The target is the gas vesicle synthesis protein GvpL/GvpF.

Target sequence: MLTEGNQVTEKGKYIYCIIGINEDRNFGSMGIGGRGDEVYTVCYQDLAAVISDSPIMKYPIRRDNTLAHQLVMEEVMKNYTLLPVKFGTIAESKNGIAPEERIKEKVLKGRYTDFKNLLRDMDNKIELGVRALWKNMNAIFQEIVDENKKIKQLREKIAAKSSDQTYADKIALGEMVKASLEAKKEREGREILDVLKRSCVDFRTNKIYGDNMILNAAFLVDRSREKEFDNQIDQLSTKYDDRIKFKYVGPVPPCNFVEVTVTWD

Starting minibinder sequence: MLQILQFIEEIDDFLQGFKNAIDNGEKIDIEFYERNFEEYRQALREQVLKNGPTDEFHEGLMKDFYIIFDELIRQARQ

The predicted pose of the binder on its target:
């Protein structure tokens, strides 16, 4: 249990992202921690870290803190290509060296070429998120039963018996249905992915979860081709209108493609 | 980090869908909702652990989701 004791809270600088500018900028009073700290830049040549004043602390991963980091990056990305920095990154003073100087030396200067290359690679690109979900799971389970004679037969066997007599058969049926469901997800998710990947620079597939999700993917798309990507989503939505719901989000900060981690020592 | 917000949104959407099914008088498959809620819990835990050790805050966040989910289960059993 934490007791009342002598506690000295030093100030550090929370780092949101890296951008390619050589100017002082202020993005407003939206700093993490709910204190209204200003969000501003620290520069080394034509690179900048977007930062705010912060107590030196470990920010818990929860909605308000995570959203604060996200909202800063969304403000920044209105005008700048950015490299997201890992949540909770705080520069501290060390050996009489101020946090801003450590950012300049260890982050901006120390990784200058790497960041310039990443910023160039990310220039004029947006991240778009796509999730695809089956609309009617009863219909999907019925298809699985109709398509697999062993599943159909086992289901009928279970229905003809008392519940006391069917435990092992219910386990076997569950395993067969799960395997068939996973195969169906993979096939249908791949069909969607194969269409959408034609108009992107890069993509990432993320873990799917729940019985009805068949695709969870992020796409890196040239800004000039965003309308083309939108049209492909619309075409897929029309093609699968009675079967699949598409959730489409973005532009968002490109966290699925770039994440800067800072090492101080 | 963005993935944490996306998982939180998916859990919220899942819980809202459950509530809508109850409100619409649909026949509720309790096992389906219990299984899918557990998958979302595990997915969120994995994302929290990737972004740093925050076990006590993860437990607090999931407690709020459990409170909502348990109430929906109670309503569905009526």
């Amino acid at each position: 249990m934490l007791t009342e004791g002598n506690q000295v809270t030093e100030k550090g600088k929370y780092i949101y992202c890296i951008i390619g500018i050589n100017e002082d900028r202020n993005f407003g009073s939206m700093g993490i921690g709910g204190r209204g700290d200003e969000v501003y830049t620290v520069c080394y040549q034509d690179l900048a870290a977007v930062i705010s004043d912060s107590p030196i602390m470990k920010y818990p991963i929860r909605r308000d803190n995570t959203l604060a980091h996200q909202l800063v990056m969304e403000e920044v990305m209105k005008n700048y290509t950015l490299l997201p920095v890992k949540f909770g990154t705080i520069a501290e003073s060390k050996n009489g060296i101020a946090p801003e100087e450590r950012i300049k030396e260890k982050v901006l200067k120390g990784r200058y070429t790497d960041f310039k290359n990443l910023l160039r690679d990310m220039d004029n690109k947006i991240e778009l998120g796509v999730r695809a979900l089956w609309k009617n799971m009863n219909a999907i389970f019925q298809e699985i039963v109709d398509e697999n004679k062993k599943i159909k037969q086992l289901r009928e066997k279970i229905a003809a018996k008392s519940s006391d007599q069917t435990y092992a058969d219910k386990i076997a049926l569950g395993e067969m249905v799960k395997a068939s469901l996973e195969a169906k997800k993979e096939r249908e998710g791949r069909e969607i992915l194969d269409v959408l990947k034609r108009s992107c620079v890069d993509f990432r597939t993320n873990k799917i979860y729940g019985d009805n999700m068949i695709l969870n993917a992020a796409f890196l798309v040239d800004r000039s081709r965003e309308k083309e990507f939108d049209n492909q989503i619309d075409q897929l939505s029309t093609k699968y209108d009675d079967r699949i719901k598409f959730k489409y989000v973005g532009p968002v900060p490109p966290c699925n493609f770039v994440e800067v981690t800072v090492t101080w020592d | 980090m963005l993935q944490i917000l996306q998982f939180i949104e998916e859990i919220d959407d899942f819980l809202q869908g459950f509530k809508n099914a109850i409100d619409n008088g649909e026949k509720i498959d309790i096992e389906f909702y219990e299984r899918n809620f557990e998958e979302y819990r595990q997915a969120l835990r994995e994302q929290v652990l990737k972004n740093g050790p925050t076990d006590e805050f993860h437990e607090g966040l999931m407690k709020d989701f459990y409170i909502i989910f348990d109430e929906l289960i109670r309503q569905a059993r009526q």

All structures and binding outcomes here are computed predictions, not measurements.

## Trial 1: Position 12

What happens on changing the binder's Asp12 to Glu, in helix 1?

Result: Predicted affinity is higher, and the change is kept. Both acids form a salt bridge with target Arg63, but the longer Glu may reach it more comfortably. Binder Ile4 also gains contact with target Thr66.

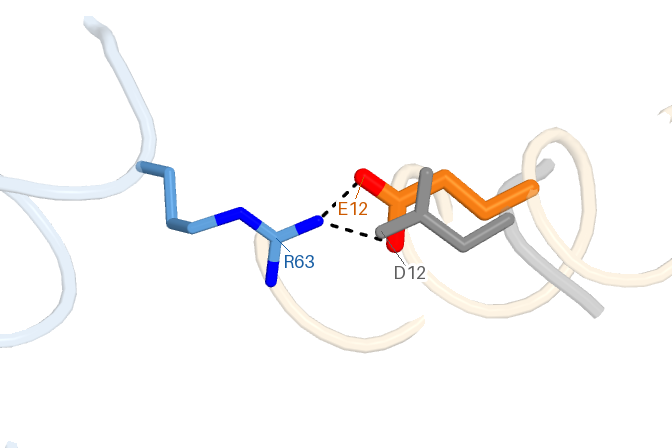
Asp12 to Glu beside target Arg63, with the old side chain gray, the new one orange and target residues blue. Only one of the repeated predictions is pictured each time, with dashes for its possible hydrogen bonds; the text goes by what most predictions agree on, which may be fewer bonds.

## Trial 2: Position 7

How does Phe7 to Val, also in helix 1, fare?

Result: The calculation favors it, so Val7 stays. Either side chain rests against target Tyr209, which suggests that a compact, branched group fits here better than a bulky ring.

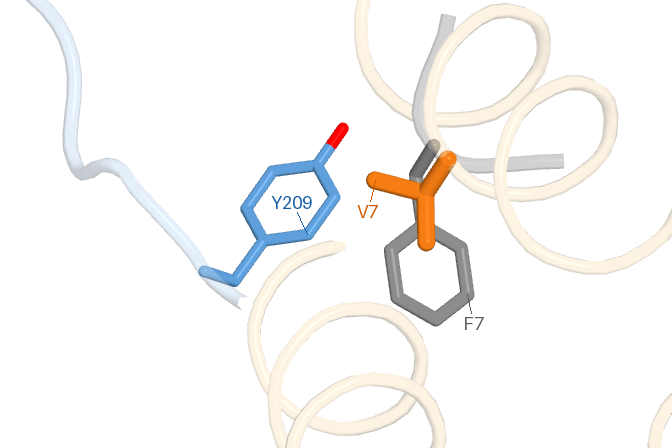
Phe7 to Val beside target Tyr209.

## Trial 3: Position 10

What does a charge reversal in helix 1, Glu10 to Arg, do?

Result: It is strongly disfavored and is dropped. Glu10 forms salt bridges with target Arg131 and Lys247 and lies against target Tyr209 and Met213. With Arg, the binder cannot be placed reliably, so its contacts are unknown. Repulsion between positive charges is a likely cause.

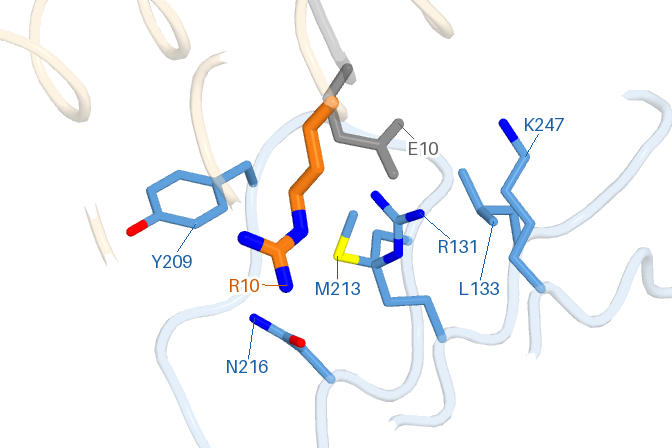
Glu10 to Arg among target Arg131, Tyr209, Met213 and Lys247.

## Trial 4: Position 3

What follows from shortening Gln3 to Ser, early in helix 1?

Result: Predicted affinity is lower, and Gln3 remains. Gln hydrogen-bonds to target Asn256, whereas Ser only grazes it and seems too short to make the bond. Binder Leu5 also loses contact with target Leu67.

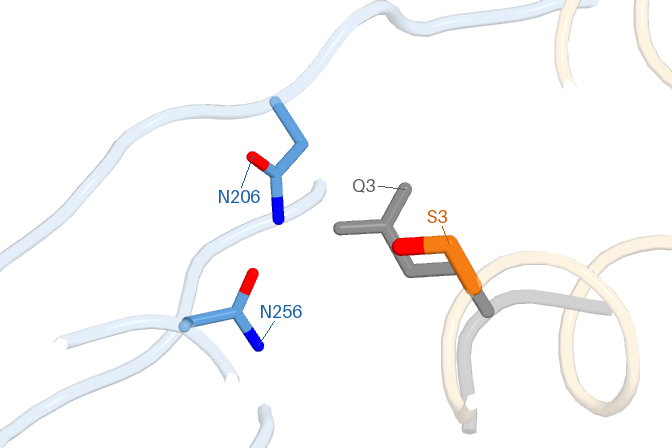
Gln3 to Ser with target Asn206 and Asn256.

## Trial 5: Positions 51 and 57

How do Asn51 to Met in helix 2 and Phe57 to Asp in helix 3 fare together?

Result: The pair is favored by the calculation and carried forward. Asn51 hardly reaches target Ile61, while Met lies against both Ile61 and Phe87. Asp57 keeps the contact with target Pro60 and adds one with Ile61, including a hydrogen bond to its backbone. This trial alone cannot divide the credit.

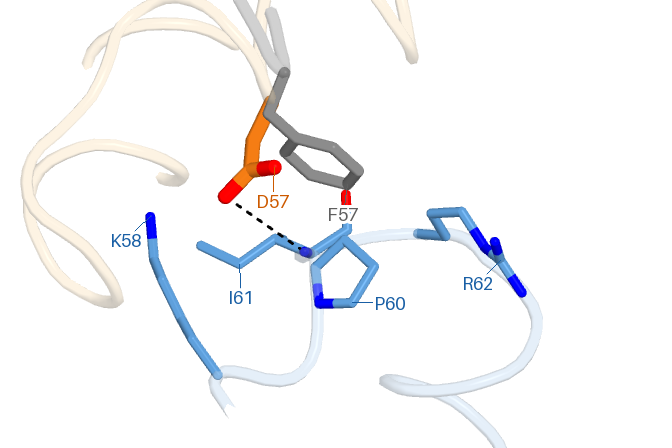
Phe57 to Asp with target Lys58, Pro60, Ile61 and Arg62.

## Trial 6: Positions 5, 9 and 57

What about Leu5 to Val and Glu9 to Tyr in helix 1, plus Asp57 to Met?

Result: Predicted affinity is lower, and none is kept. Val5 still touches target Thr66 and Leu67, but Tyr9 trades a salt bridge with target Arg131 for contact with Leu67. Met57 loses the hydrogen bond to target Ile61, and binder Met1 shifts its contacts. The lost polar interactions are plausible causes, though neither is isolated.

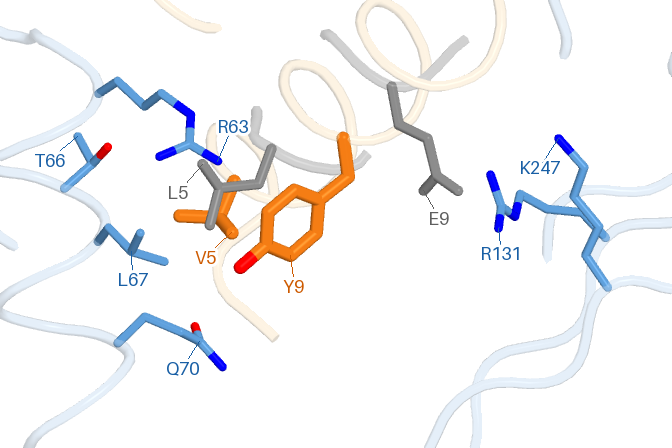
Leu5 to Val and Glu9 to Tyr with target Thr66, Leu67, Gln70 and Arg131.

## Trial 7: Position 10

How does Glu10 to Met compare with the best design so far?

Result: Predicted affinity is far lower, so Glu10 stays. Met still touches target Arg131 and Met213 but cannot form the salt bridges to Arg131 and Lys247. This basic patch appears to need a negative charge, beyond a side chain of similar size.

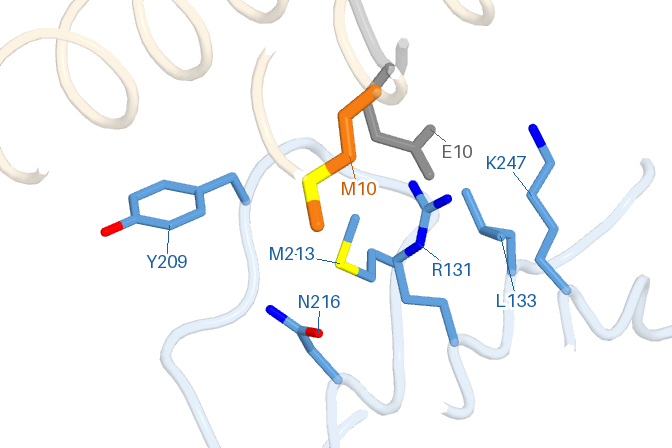
Glu10 to Met among target Arg131, Tyr209, Met213 and Lys247.

## Trial 8: Position 9

What is the effect of Glu9 to Trp?

Result: The calculation disfavors it, and it is set aside. The salt bridge with target Arg131 disappears, and the large ring only brushes target Arg63, apparently offering little in return.

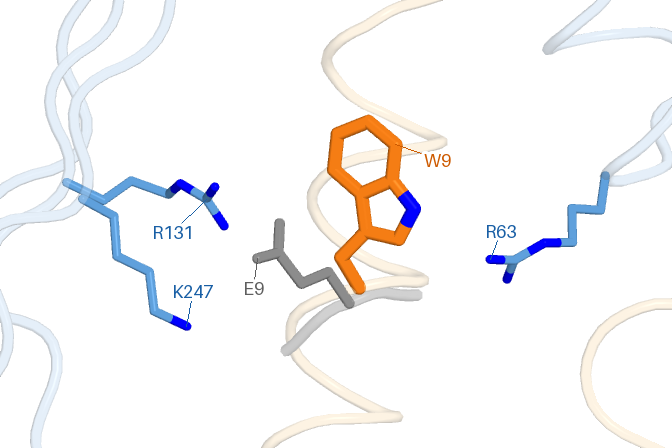
Glu9 to Trp with target Arg63, Arg131 and Lys247.

## Trial 9: Positions 8, 32 and 40

What happens with Ile8 to Leu in helix 1, plus Phe32 to Tyr and Tyr40 to His in helix 2?

Result: Predicted affinity is higher, and all three are kept. Leu8 settles against target Arg63, which Ile scarcely reaches. Tyr32 keeps contact with target Phe141 and Asp211 but loses Met137, while His40 keeps target Tyr209 but loses Gly210. Closer packing at position 8 may contribute, but the three effects cannot be separated.

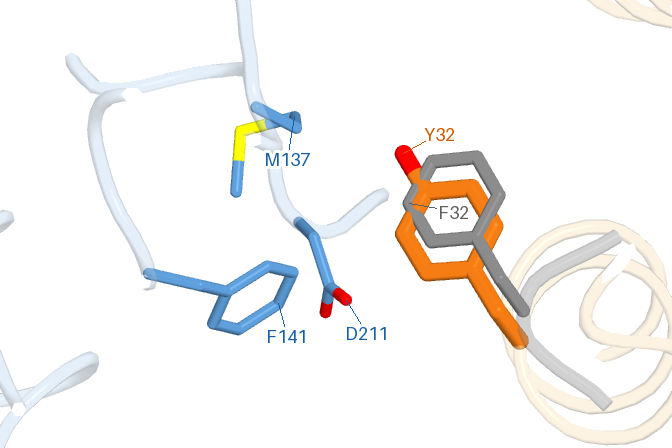
Phe32 to Tyr with target Met137, Phe141 and Asp211.

## Trial 10: Position 40

How does His40 to Ser fare?

Result: It is disfavored by the calculation, so His40 remains. The His ring rests on target Tyr209, whereas Ser makes only glancing contact. A ring probably covers this aromatic surface better than a small polar group can.

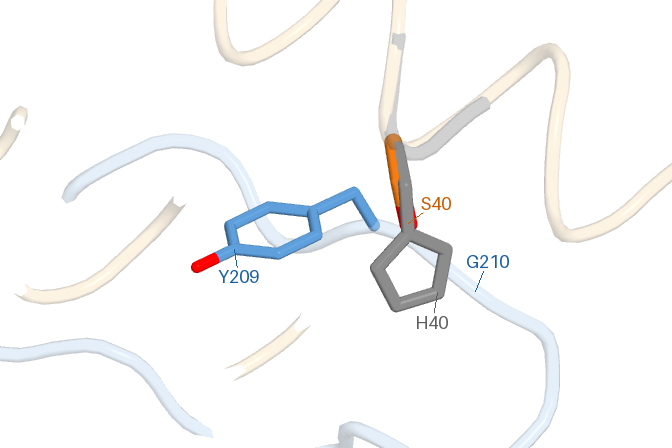
His40 to Ser beside target Tyr209 and Gly210.

## Trial 11: Positions 39 and 51

What do Glu39 to Ala and Met51 to Asn, both in helix 2, do together?

Result: Predicted affinity is about the same, and the best design so far stands. Ala39 gives up a hydrogen bond to the backbone of target Gly210 but also removes a negative charge near target Asp211. Asn51 loses close packing with target Ile61 and Phe87. These effects may cancel, or each may be small.

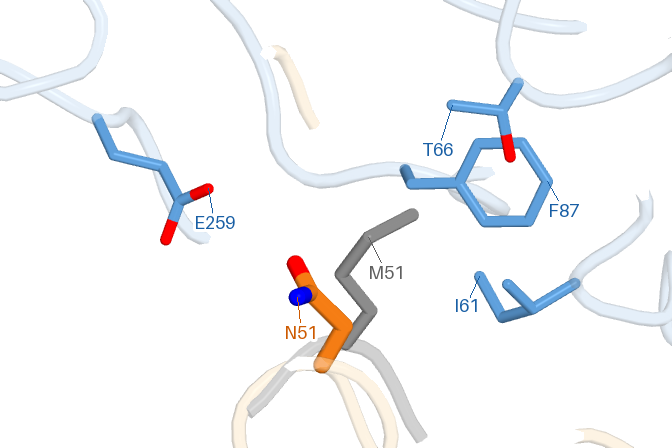
Met51 to Asn with target Ile61, Thr66, Phe87 and Glu259.

## Trial 12: Position 53

What about Pro53 to Gly, in the loop between helices 2 and 3?

Result: The calculation favors it, and Gly53 is carried forward. Pro only skims target Lys58, and Gly only skims target Ile61, so their contacts do not explain the gain. A more flexible loop might let the helices settle differently, and binder Leu5 does gain contact with target Gln70.

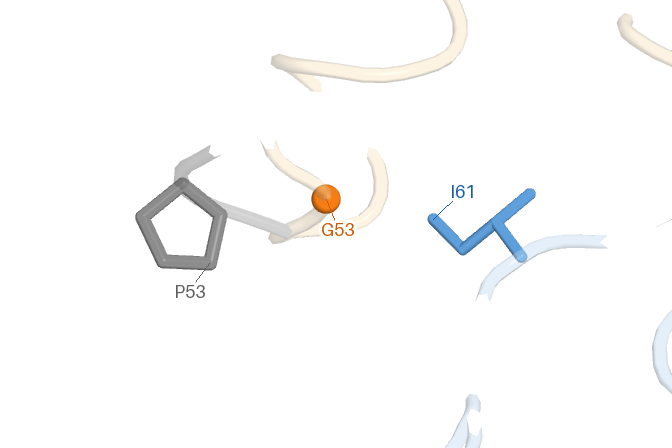
Pro53 to Gly near target Ile61, with the old binder laid onto the new pose.

## Trial 13: Position 7

What comes of changing Val7 to Ile?

Result: The calculation has no clear preference, and Val7 stays. Both lie against target Tyr209, consistent with this site accepting either branched aliphatic side chain.

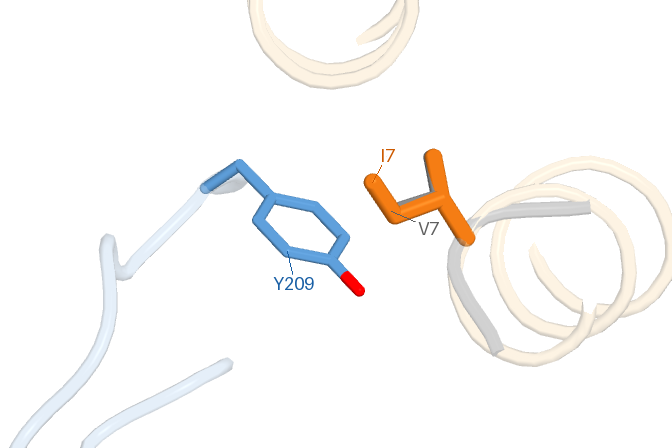
Val7 to Ile beside target Tyr209.

## Trial 14: Positions 8 and 48

How do Leu8 to Lys and, in helix 2, Val48 to Phe fare?

Result: Predicted affinity is lower, and both are dropped. Phe48 touches target Ile61 as Val does. Lys8 loses most of the contact with target Arg63, and binder Glu12 loses its salt bridge to that residue. A positive charge beside Arg63 may be responsible, though Phe48 cannot be ruled out.

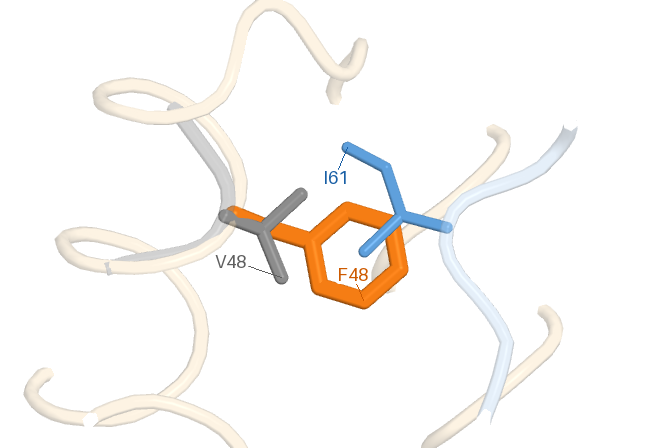
Val48 to Phe beside target Ile61.

## Trial 15: Position 51

What does Met51 to Asn do alone?

Result: Predicted affinity is essentially unchanged, and Met51 is retained. Packing against target Ile61 and Phe87 fades, while binder Ile4 gains contact with Ile61. Met51 thus seems dispensable here, hinting that Asp57 matters more in trial 5.

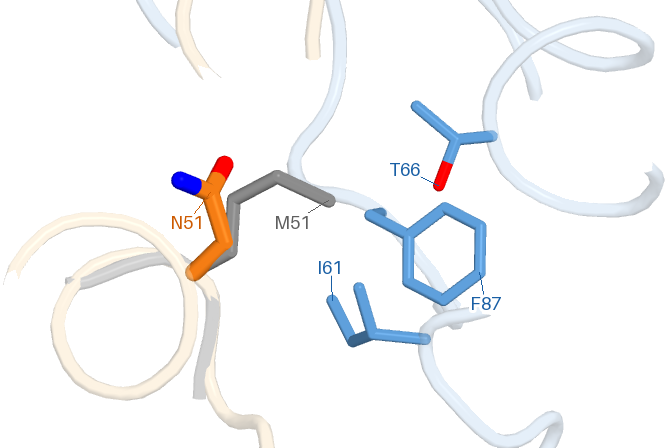
Met51 to Asn with target Ile61, Thr66 and Phe87.

## Trial 16: Position 6

What is the effect of Gln6 to Met, in helix 1?

Result: It is neither favored nor disfavored, so Gln6 stays. Both side chains lie against target Arg131. The backbone of Met6 adds a hydrogen bond to that residue, with no evident predicted benefit.

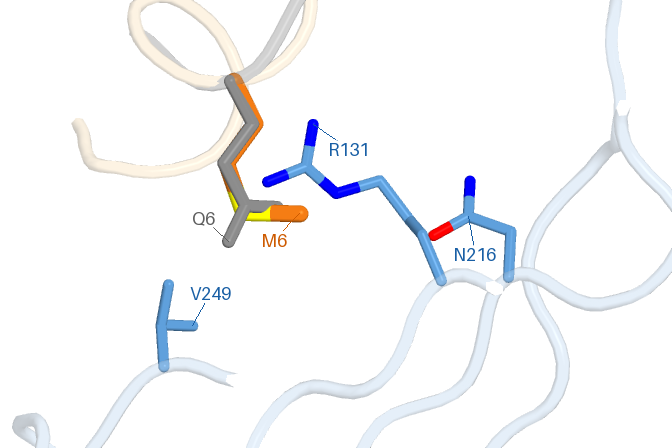
Gln6 to Met with target Arg131, Asn216 and Val249.

## Trial 17: Positions 10, 39 and 46

What happens when Glu10 to Trp joins Glu39 to Leu and Glu46 to Asp, the latter two in helix 2?

Result: The calculation disfavors the set, and it is not kept. Trp10 touches target Arg131, Tyr209 and Asn216 but forms neither of Glu's salt bridges. Leu39 loses the hydrogen bond to target Gly210, and Asp46 keeps the salt bridge to target Lys207 without the packing. Given trials 3 and 7, losing Glu10 is the likeliest cause.

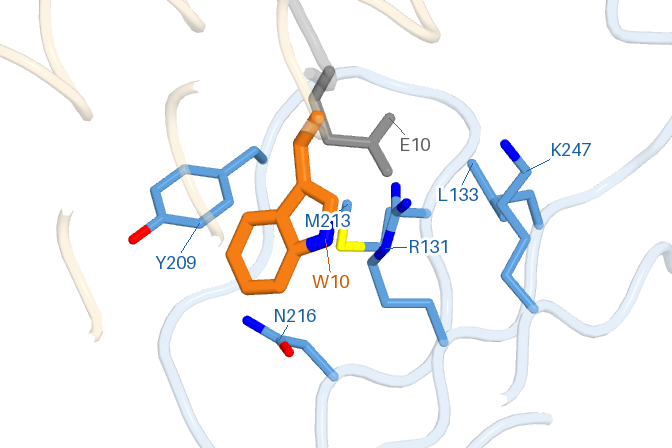
Glu10 to Trp among target Arg131, Tyr209, Asn216 and Lys247.

## The best design overall

The design from trial 12 has far higher predicted affinity than the start, and its interface is modelled with confidence. It carries Phe7 to Val, Ile8 to Leu, Asp12 to Glu, Phe32 to Tyr, Tyr40 to His, Asn51 to Met, Pro53 to Gly and Phe57 to Asp.

Final sequence: MLQILQVLEEIEDFLQGFKNAIDNGEKIDIEYYERNFEEHRQALREQVLKMGGTDEDHEGLMKDFYIIFDELIRQARQ

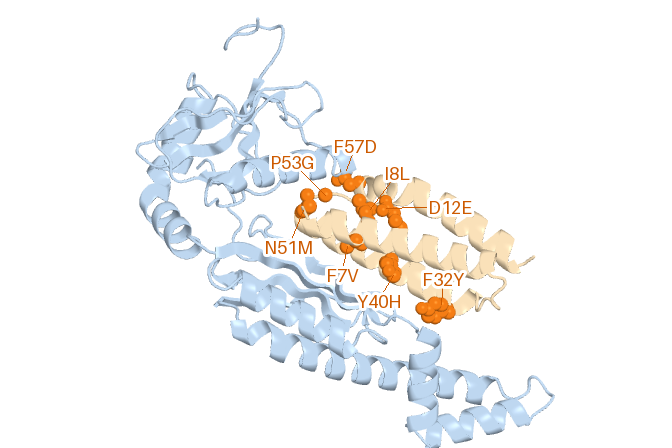
The final complex, with the target pale blue, the binder pale orange and side chains that differ from the start as orange spheres.

## What this target wants

The predictions favor acids along binder helix 1, facing the target's basic residues. Glu10, paired with target Arg131 and Lys247, matters most among the positions tried. Binder Glu9 also pairs with Arg131, and Glu12 with target Arg63.

Around target Tyr209, they favor Val or Ile over Phe at binder position 7, and His over Ser at 40. They also prefer Gln to Ser at 3 and Gly to Pro at 53. Leu8 against target Arg63 and Asp57 at the backbone of target Ile61 belong to favored combinations, though neither is tested alone. Binder positions 6 and 51 accept either an amide or Met.

Above all, the predictions argue against a neutral or positive residue at binder position 10. They also disfavor trading the Glu9 salt bridge for an aromatic ring and, less certainly, placing Lys beside target Arg63.